The target is a HicB-like antitoxin of toxin-antitoxin system domain-containing protein.

Target sequence: MEIVSYPAIFTPKDNEIQVDFPDLPEAFTQGKTMDEAMDFAKLGLAITLNDKLGHFEDAPAVSSLETLKQQHPDQIIKMVTVDLEQY

Starting minibinder sequence: SERIRKRGILMVKVFQKLKEVLENDPALKKYSKKQIMALTVKLVLAFFYANPEVLGDEDDDEIVKIIKSNLTMDKVEELLNQ

Computed backbone of the complex, before any changes:
Amino acid sequence: MEIVSYPAIFTPKDNEIQVDFPDLPEAFTQGKTMDEAMDFAKLGLAITLNDKLGHFEDAPAVSSLETLKQQHPDQIIKMVTVDLEQY
Amino acid sequence: SERIRKRGILMVKVFQKLKEVLENDPALKKYSKKQIMALTVKLVLAFFYANPEVLGDEDDDEIVKIIKSNLTMDKVEELLNQ
């Protein structure tokens, strides 16, 4: 079991919900609903971290959810959690 | 940044479609869902690593076809035994 969590910003735009990871810009994705956006966010996160670890890159430091909410009080910010062993 | 975003979106689309193709392939019927997930991760990462020029405007269905058409059972066993 290798649980990792990173905060992501969920932004509605053009009938999609965009998902930005401040610590992992490569994991950007989008979905048509909040549920789809969260599912795709998990995939984007897992794929990106597997890529970094497979190339001997360190996983980036995880930004504080509370600090990000203070910096972006008008945005939806949620932790996205995956078990890397499942990918 | 626009390139990174488009590439990320494409990668997730290719992943989802390839995973479905592999889950429904009769030749892969003996493998568990976890094994198919692991295979899908490895194939997607290998493709995008080998093709850094893919910027996100490409057809995800064509990429899935390319990955699948190059896949042999020897390669499946190799990747799953890593």

All structures and outcomes described here are computed predictions, not laboratory measurements.

## Trial 1: p.Lys34Thr

With p.Lys34Thr in its second helix, the binder is predicted to bind much more weakly than the starting design, which remains the reference. Lys34 only grazes target Glu85 and Gln86, yet the threonine variant cannot be placed reliably on the target. Such light contact hardly explains the drop, though a long, positive side chain may matter near the acidic Glu85.

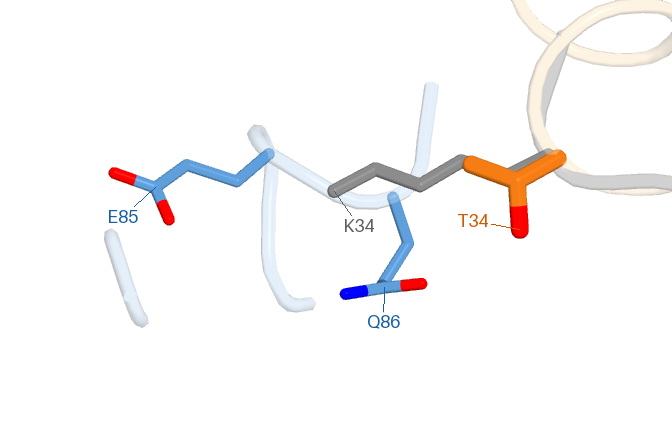
The p.Lys34Thr variant overlaid on the reference pose, with the old side chain gray, the new one orange, and target Glu85 and Gln86 blue. Here and below, any dashes link polar atoms that lie close in one sampled model; the text goes by what most predictions agree on, which may be fewer bonds.

## Trial 2: p.Leu45Ile

Also in helix 2, p.Leu45Ile gives a design that is predicted to bind more tightly, and it becomes the reference. Leucine rests against target Ile47, Asn50 and Asp51, whereas isoleucine keeps only the latter two. No added contact accounts for the gain, but branching closer to the backbone may fit this surface better.

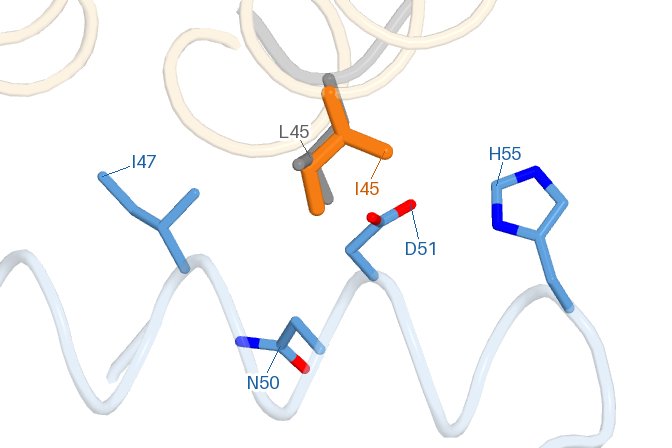
Binder p.Leu45Ile beside target Ile47, Asn50, Asp51 and His55.

## Trial 3: p.Arg5Tyr

The p.Arg5Tyr variant, altered early in helix 1, is predicted to bind far more weakly and is set aside. Arg5 forms a salt bridge with target Asp20 and lies against target Phe28. With tyrosine, no dependable binding mode emerges. Its ring could in principle meet Phe28, but it has no positive charge for Asp20, which is the likely problem.

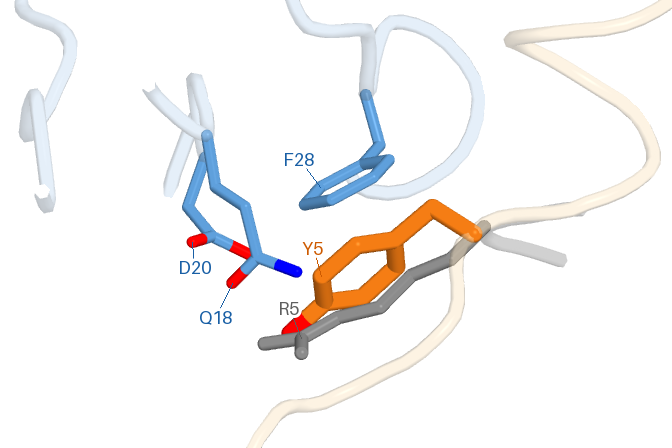
The p.Arg5Tyr variant laid onto the reference pose, near target Gln18, Asp20 and Phe28.

## Trial 4: p.Ile9Val

One turn along helix 1, p.Ile9Val yields a binder that is predicted to bind much more weakly, so isoleucine stays. Ile9 spans target Phe28, Thr29 and Gln30, where a loop runs into a strand. Valine, one carbon smaller, loses Thr29, suggesting that the full reach of isoleucine is needed to cover this patch.

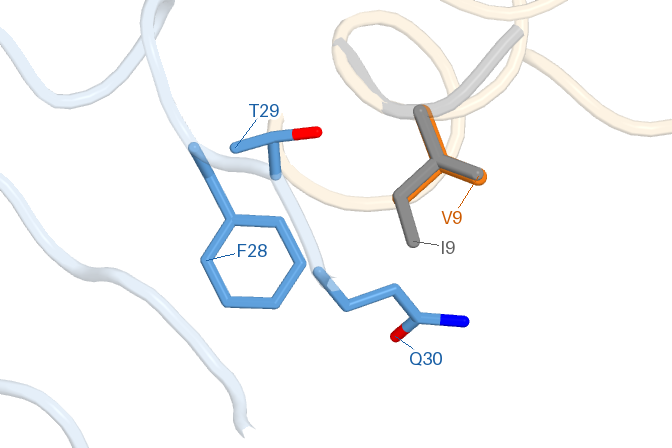
Binder p.Ile9Val against target Phe28, Thr29 and Gln30.

## Trial 5: p.Ile9Arg

Carrying p.Ile9Arg at the same site, the design is predicted to bind far more weakly, and the reference stands. The packing on target Phe28, Thr29 and Gln30 gives way to an uncertain placement of the whole binder. Taken with valine, this long, charged residue points to a site that is selective for both size and nonpolar character.

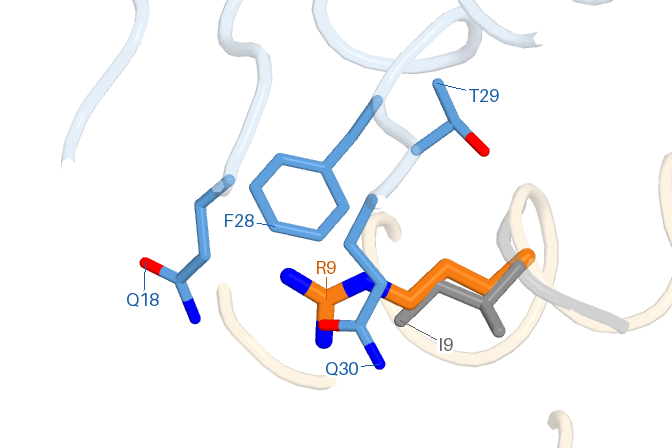
The p.Ile9Arg variant superimposed on the reference pose, with target Gln18, Phe28, Thr29 and Gln30.

## Trial 6: p.Val21Ile

After p.Val21Ile, later in helix 1, the binder is predicted to bind about as tightly as before, and valine is retained. Neither side chain makes lasting contact with the target, which fits the neutral result. Elsewhere, binder Ile4 picks up a contact with target Glu26, without evident benefit.

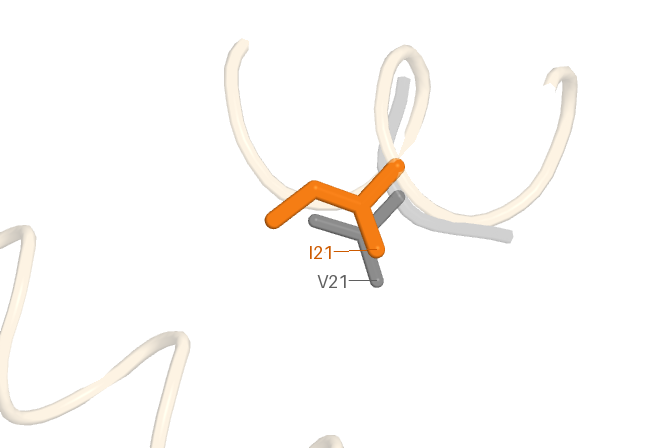
Binder p.Val21Ile, with no target residue near enough to draw.

## Trial 7: p.Lys34Arg

The helix 2 substitution p.Lys34Arg leaves predicted binding essentially unchanged and is not carried forward. Where lysine brushes target Glu85 and Gln86, arginine donates a hydrogen bond to the Glu85 backbone. Since arginine is tolerated and threonine is not, length and positive charge appear to count for more here than that particular bond.

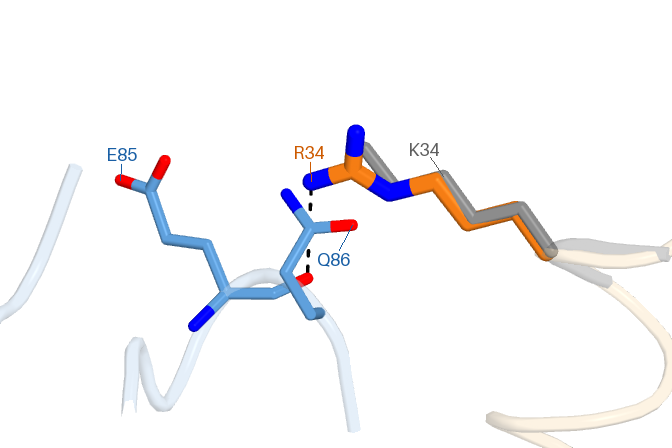
Binder p.Lys34Arg next to target Glu85 and Gln86.

## Trial 8: p.Val12Gln

With p.Val12Gln in the middle of helix 1, the design is predicted to bind much more weakly and is dropped. In the reference, Val12 sits against Phe40 on a target helix, while the glutamine variant has no well-defined docking position. A polar amide pressed onto this hydrophobic surface would probably shed water without finding replacement hydrogen bonds.

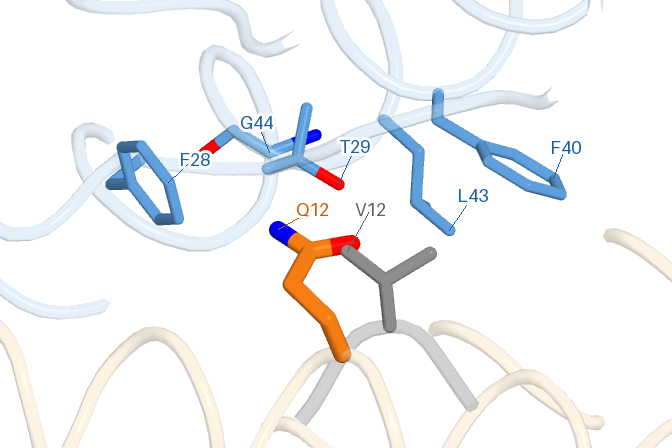
Binder p.Val12Gln among target Phe28, Thr29, Phe40, Leu43 and Gly44.

## Trial 9: p.Arg5Trp

Back near the start of helix 1, p.Arg5Trp produces a variant that is predicted to bind far more weakly, so arginine remains. Tryptophan cannot reproduce the salt bridge to target Asp20, and the modelled complex becomes unreliable. Whatever a large ring might offer target Phe28 apparently does not compensate.

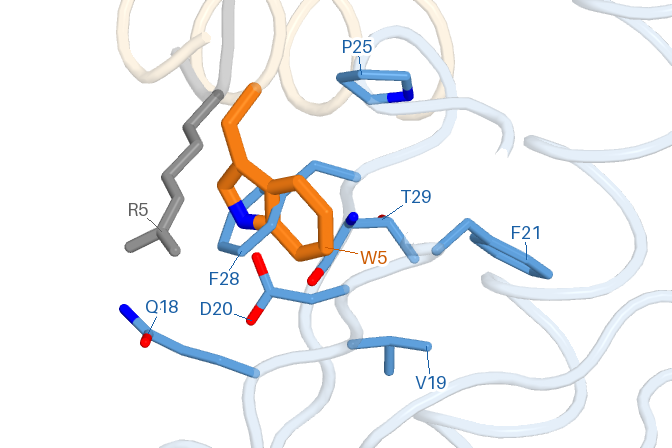
The p.Arg5Trp variant overlaid on the reference pose, amid target residues including Gln18, Asp20, Pro25 and Phe28.

## Trial 10: p.Arg5Val

The p.Arg5Val variant is predicted to bind much more weakly and is discarded. Valine is short and uncharged, and the binder again finds no convincing orientation. Small and bulky replacements now share one outcome, so the likeliest cause is the loss of arginine's pairing with target Asp20, perhaps together with its fit on target Phe28.

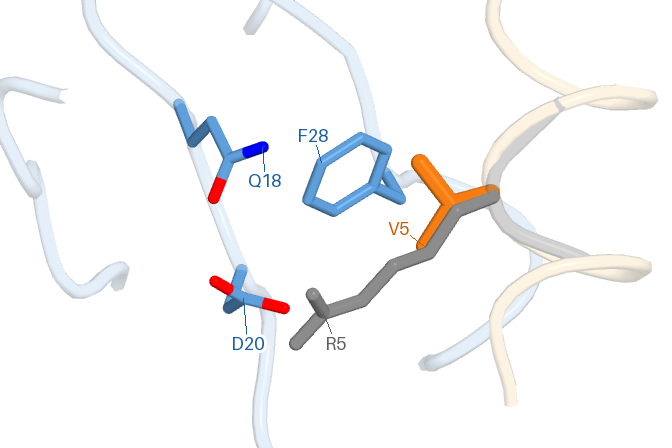
The p.Arg5Val variant placed on the reference pose, beside target Gln18, Asp20 and Phe28.

## Trial 11: p.Ala38Lys

When helix 2 carries p.Ala38Lys, the binder is predicted to bind more tightly, and this substitution joins p.Leu45Ile in the reference. Alanine scarcely reaches target Tyr87, whereas lysine hydrogen-bonds to the backbone of target Glu85 and Tyr87. Its length plausibly bridges the gap, bringing an amino group to backbone oxygens at the end of the target chain.

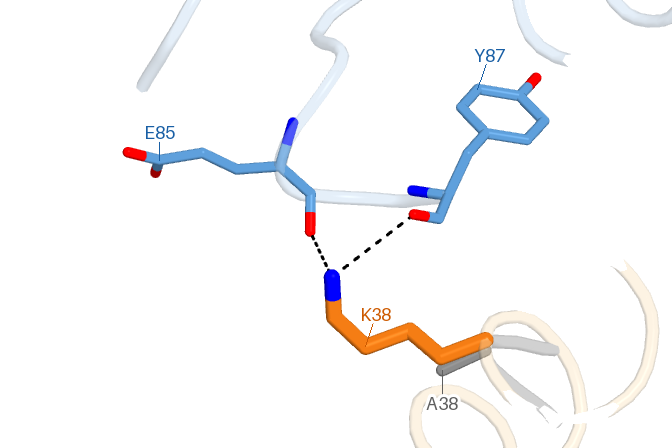
Binder p.Ala38Lys alongside target Glu85 and Tyr87.

## Trial 12: p.Val12Ile

In helix 1, p.Val12Ile makes no appreciable difference to predicted binding, and the reference keeps valine. Isoleucine holds on to target Phe40 and adds target Leu43, but binder Gln16 loses Leu43 and binder Ile9 loses target Thr29. These shifts may cancel out. Set against glutamine, the result suggests that this position chiefly needs to be hydrophobic.

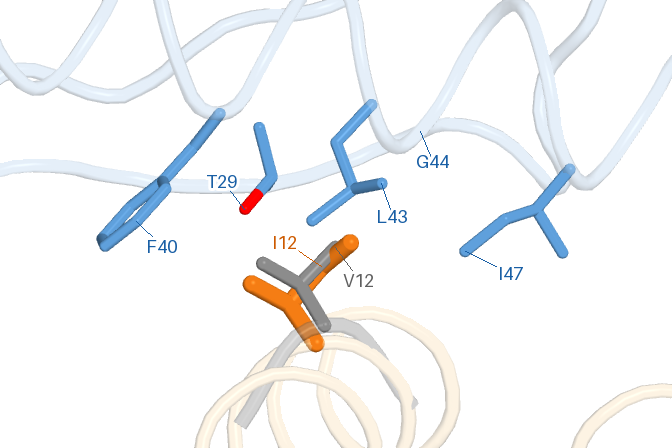
Binder p.Val12Ile with target Thr29, Phe40, Leu43, Gly44 and Ile47.

## Trial 13: p.Met11Lys

The neighbouring substitution, p.Met11Lys, gives a design that is predicted to bind more tightly and takes over as the reference. Methionine leans on target Ile47, which lysine only skims. Meanwhile, binder Val12 gains contact with target Leu43, and binder Lys38 loses its hydrogen bond to the backbone of target Tyr87.

These contacts do not clearly explain the improvement. Lysine may let helix 1 settle a little differently, or its charge may complement a target that is acidic overall.

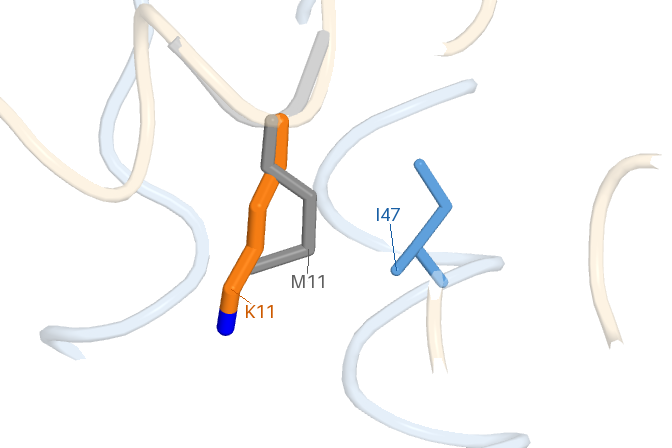
Binder p.Met11Lys near target Ile47.

## Trial 14: p.Met37Trp

With p.Met37Trp in helix 2, the binder is predicted to bind far more weakly, so methionine is kept. Both side chains touch target Tyr87, and the losses appear at neighbouring positions. Binder Lys38 gives up its hydrogen bond to the backbone of target Glu85, and both it and binder Val41 part from Tyr87. The bulky indole seems to keep its own contact by pushing this end of the target away from the rest of the helix.

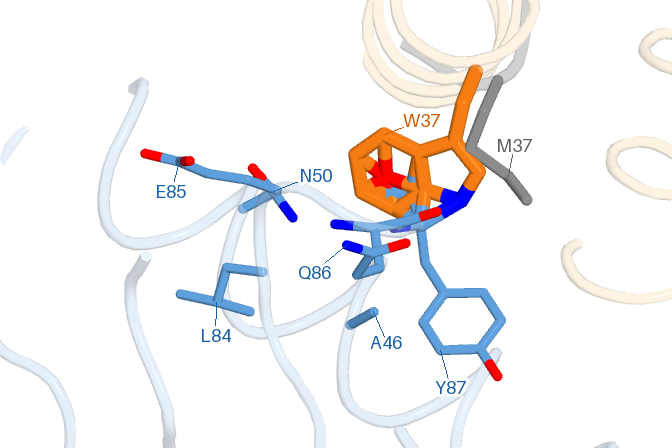
Binder p.Met37Trp among target Ala46, Asn50, Leu84, Glu85, Gln86 and Tyr87.

## Trial 15: p.Val41Ala

A turn further along helix 2, p.Val41Ala leaves the design predicted to bind about as well as the reference, and it is not adopted. Alanine retains valine's contact with target Tyr87 but loses target Asn50. Binder Phe15 now reaches Tyr87 and binder Ile45 reaches target Ile47, while binder Lys34 leaves target Gln86. The interface appears to repack around the smaller residue, offsetting what is lost.

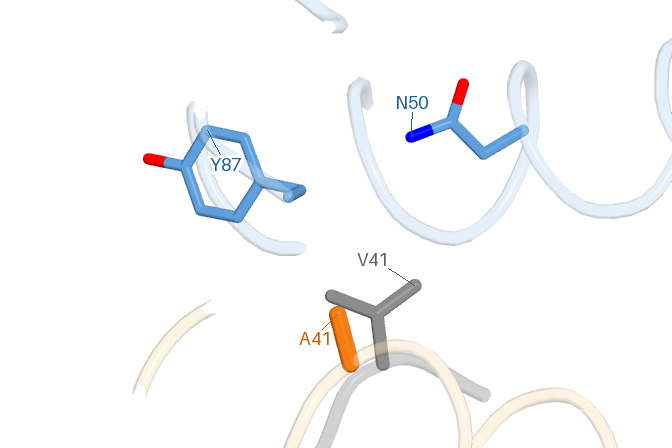
Binder p.Val41Ala beside target Asn50 and Tyr87.

## Trial 16: p.Lys65Glu

The charge reversal p.Lys65Glu, in helix 3, has little effect on predicted binding, and the reference is unchanged. Neither residue engages the target consistently. If positive charge helps this binder, it presumably does so only close to the interface.

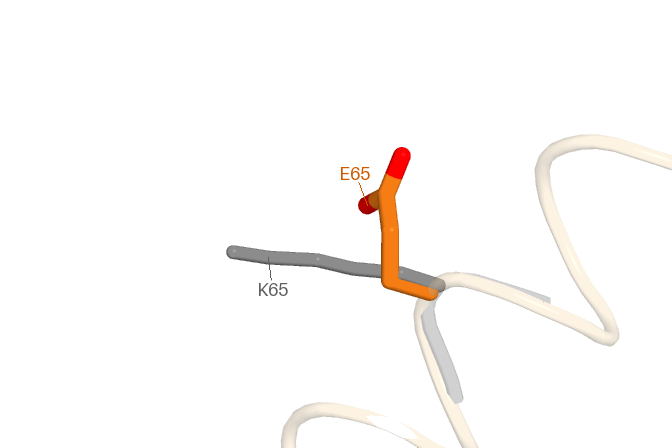
Binder p.Lys65Glu, with no target residue within drawing range.

## Trial 17: p.Tyr49Gln

The p.Tyr49Gln variant, altered late in helix 2, is predicted to bind with much the same strength, so tyrosine stays. Tyr49 lies against target His55. Glutamine preserves that contact and adds hydrogen bonds to target Asp51 and His55. These may do little more than replace bonds to water, or make up for the missing ring.

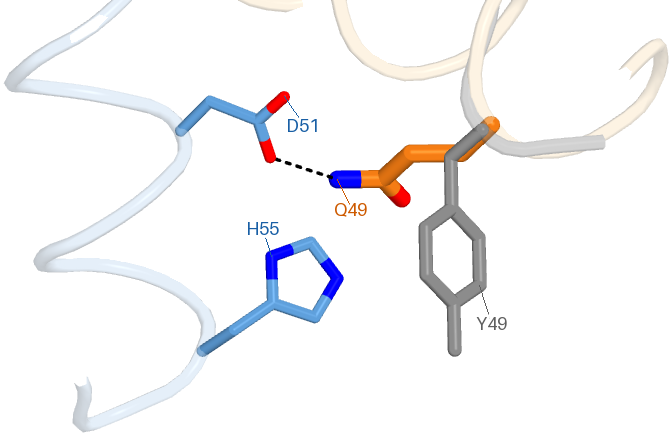
Binder p.Tyr49Gln with target Asp51 and His55.

## The best design and what the target wants

The highest-ranked design combines p.Met11Lys, p.Ala38Lys and p.Leu45Ile, and it is predicted to bind far more tightly than the starting design. Its interface, formed by helices 1 and 2, is modelled with confidence.

Final sequence: SERIRKRGILKVKVFQKLKEVLENDPALKKYSKKQIMKLTVKLVIAFFYANPEVLGDEDDDEIVKIIKSNLTMDKVEELLNQ

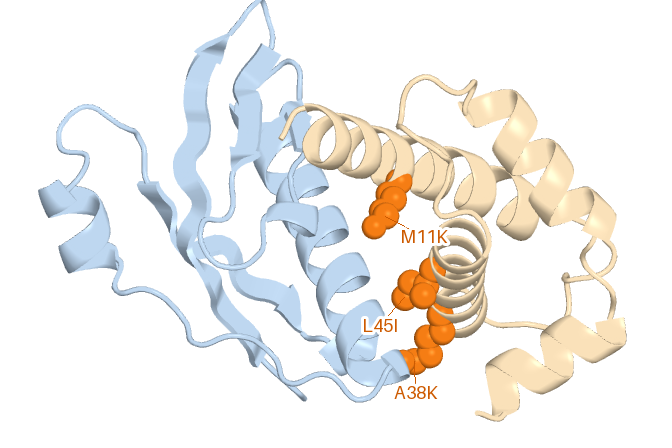
The whole final complex, with the target pale blue, the binder pale orange, and the side chains that differ from the start as orange spheres.

On binder helix 1, the predictions favor arginine at position 5 to pair with target Asp20, isoleucine at 9 to cover target Phe28 through Gln30, and valine or isoleucine at 12 against target Phe40 and Leu43. Lysine is preferred to methionine at 11. Binder Ile4 extends this face to target Pro25 and Glu26, and binder Phe15 and Gln16 together cover target Phe40, Leu43 and Ile47, although no trial varies these positions.

On binder helix 2, the predictions favor long, positive side chains near target Glu85 through Tyr87: lysine or arginine at 34, and lysine at 38. Methionine at 37 suits target Tyr87, and isoleucine at 45 is preferred to leucine against target Asn50 and Asp51. There is more latitude at 41, which accepts valine or alanine, and at 49, which accepts tyrosine or glutamine.

The changes to avoid, by these predictions, are removing the charge at binder position 5, shortening or charging 9, placing a polar amide at 12, putting a short neutral residue at 34, and crowding 37 with a large ring. An extra contact or hydrogen bond does not by itself bring tighter predicted binding, so each substitution is best judged together with what its neighbours gain or lose.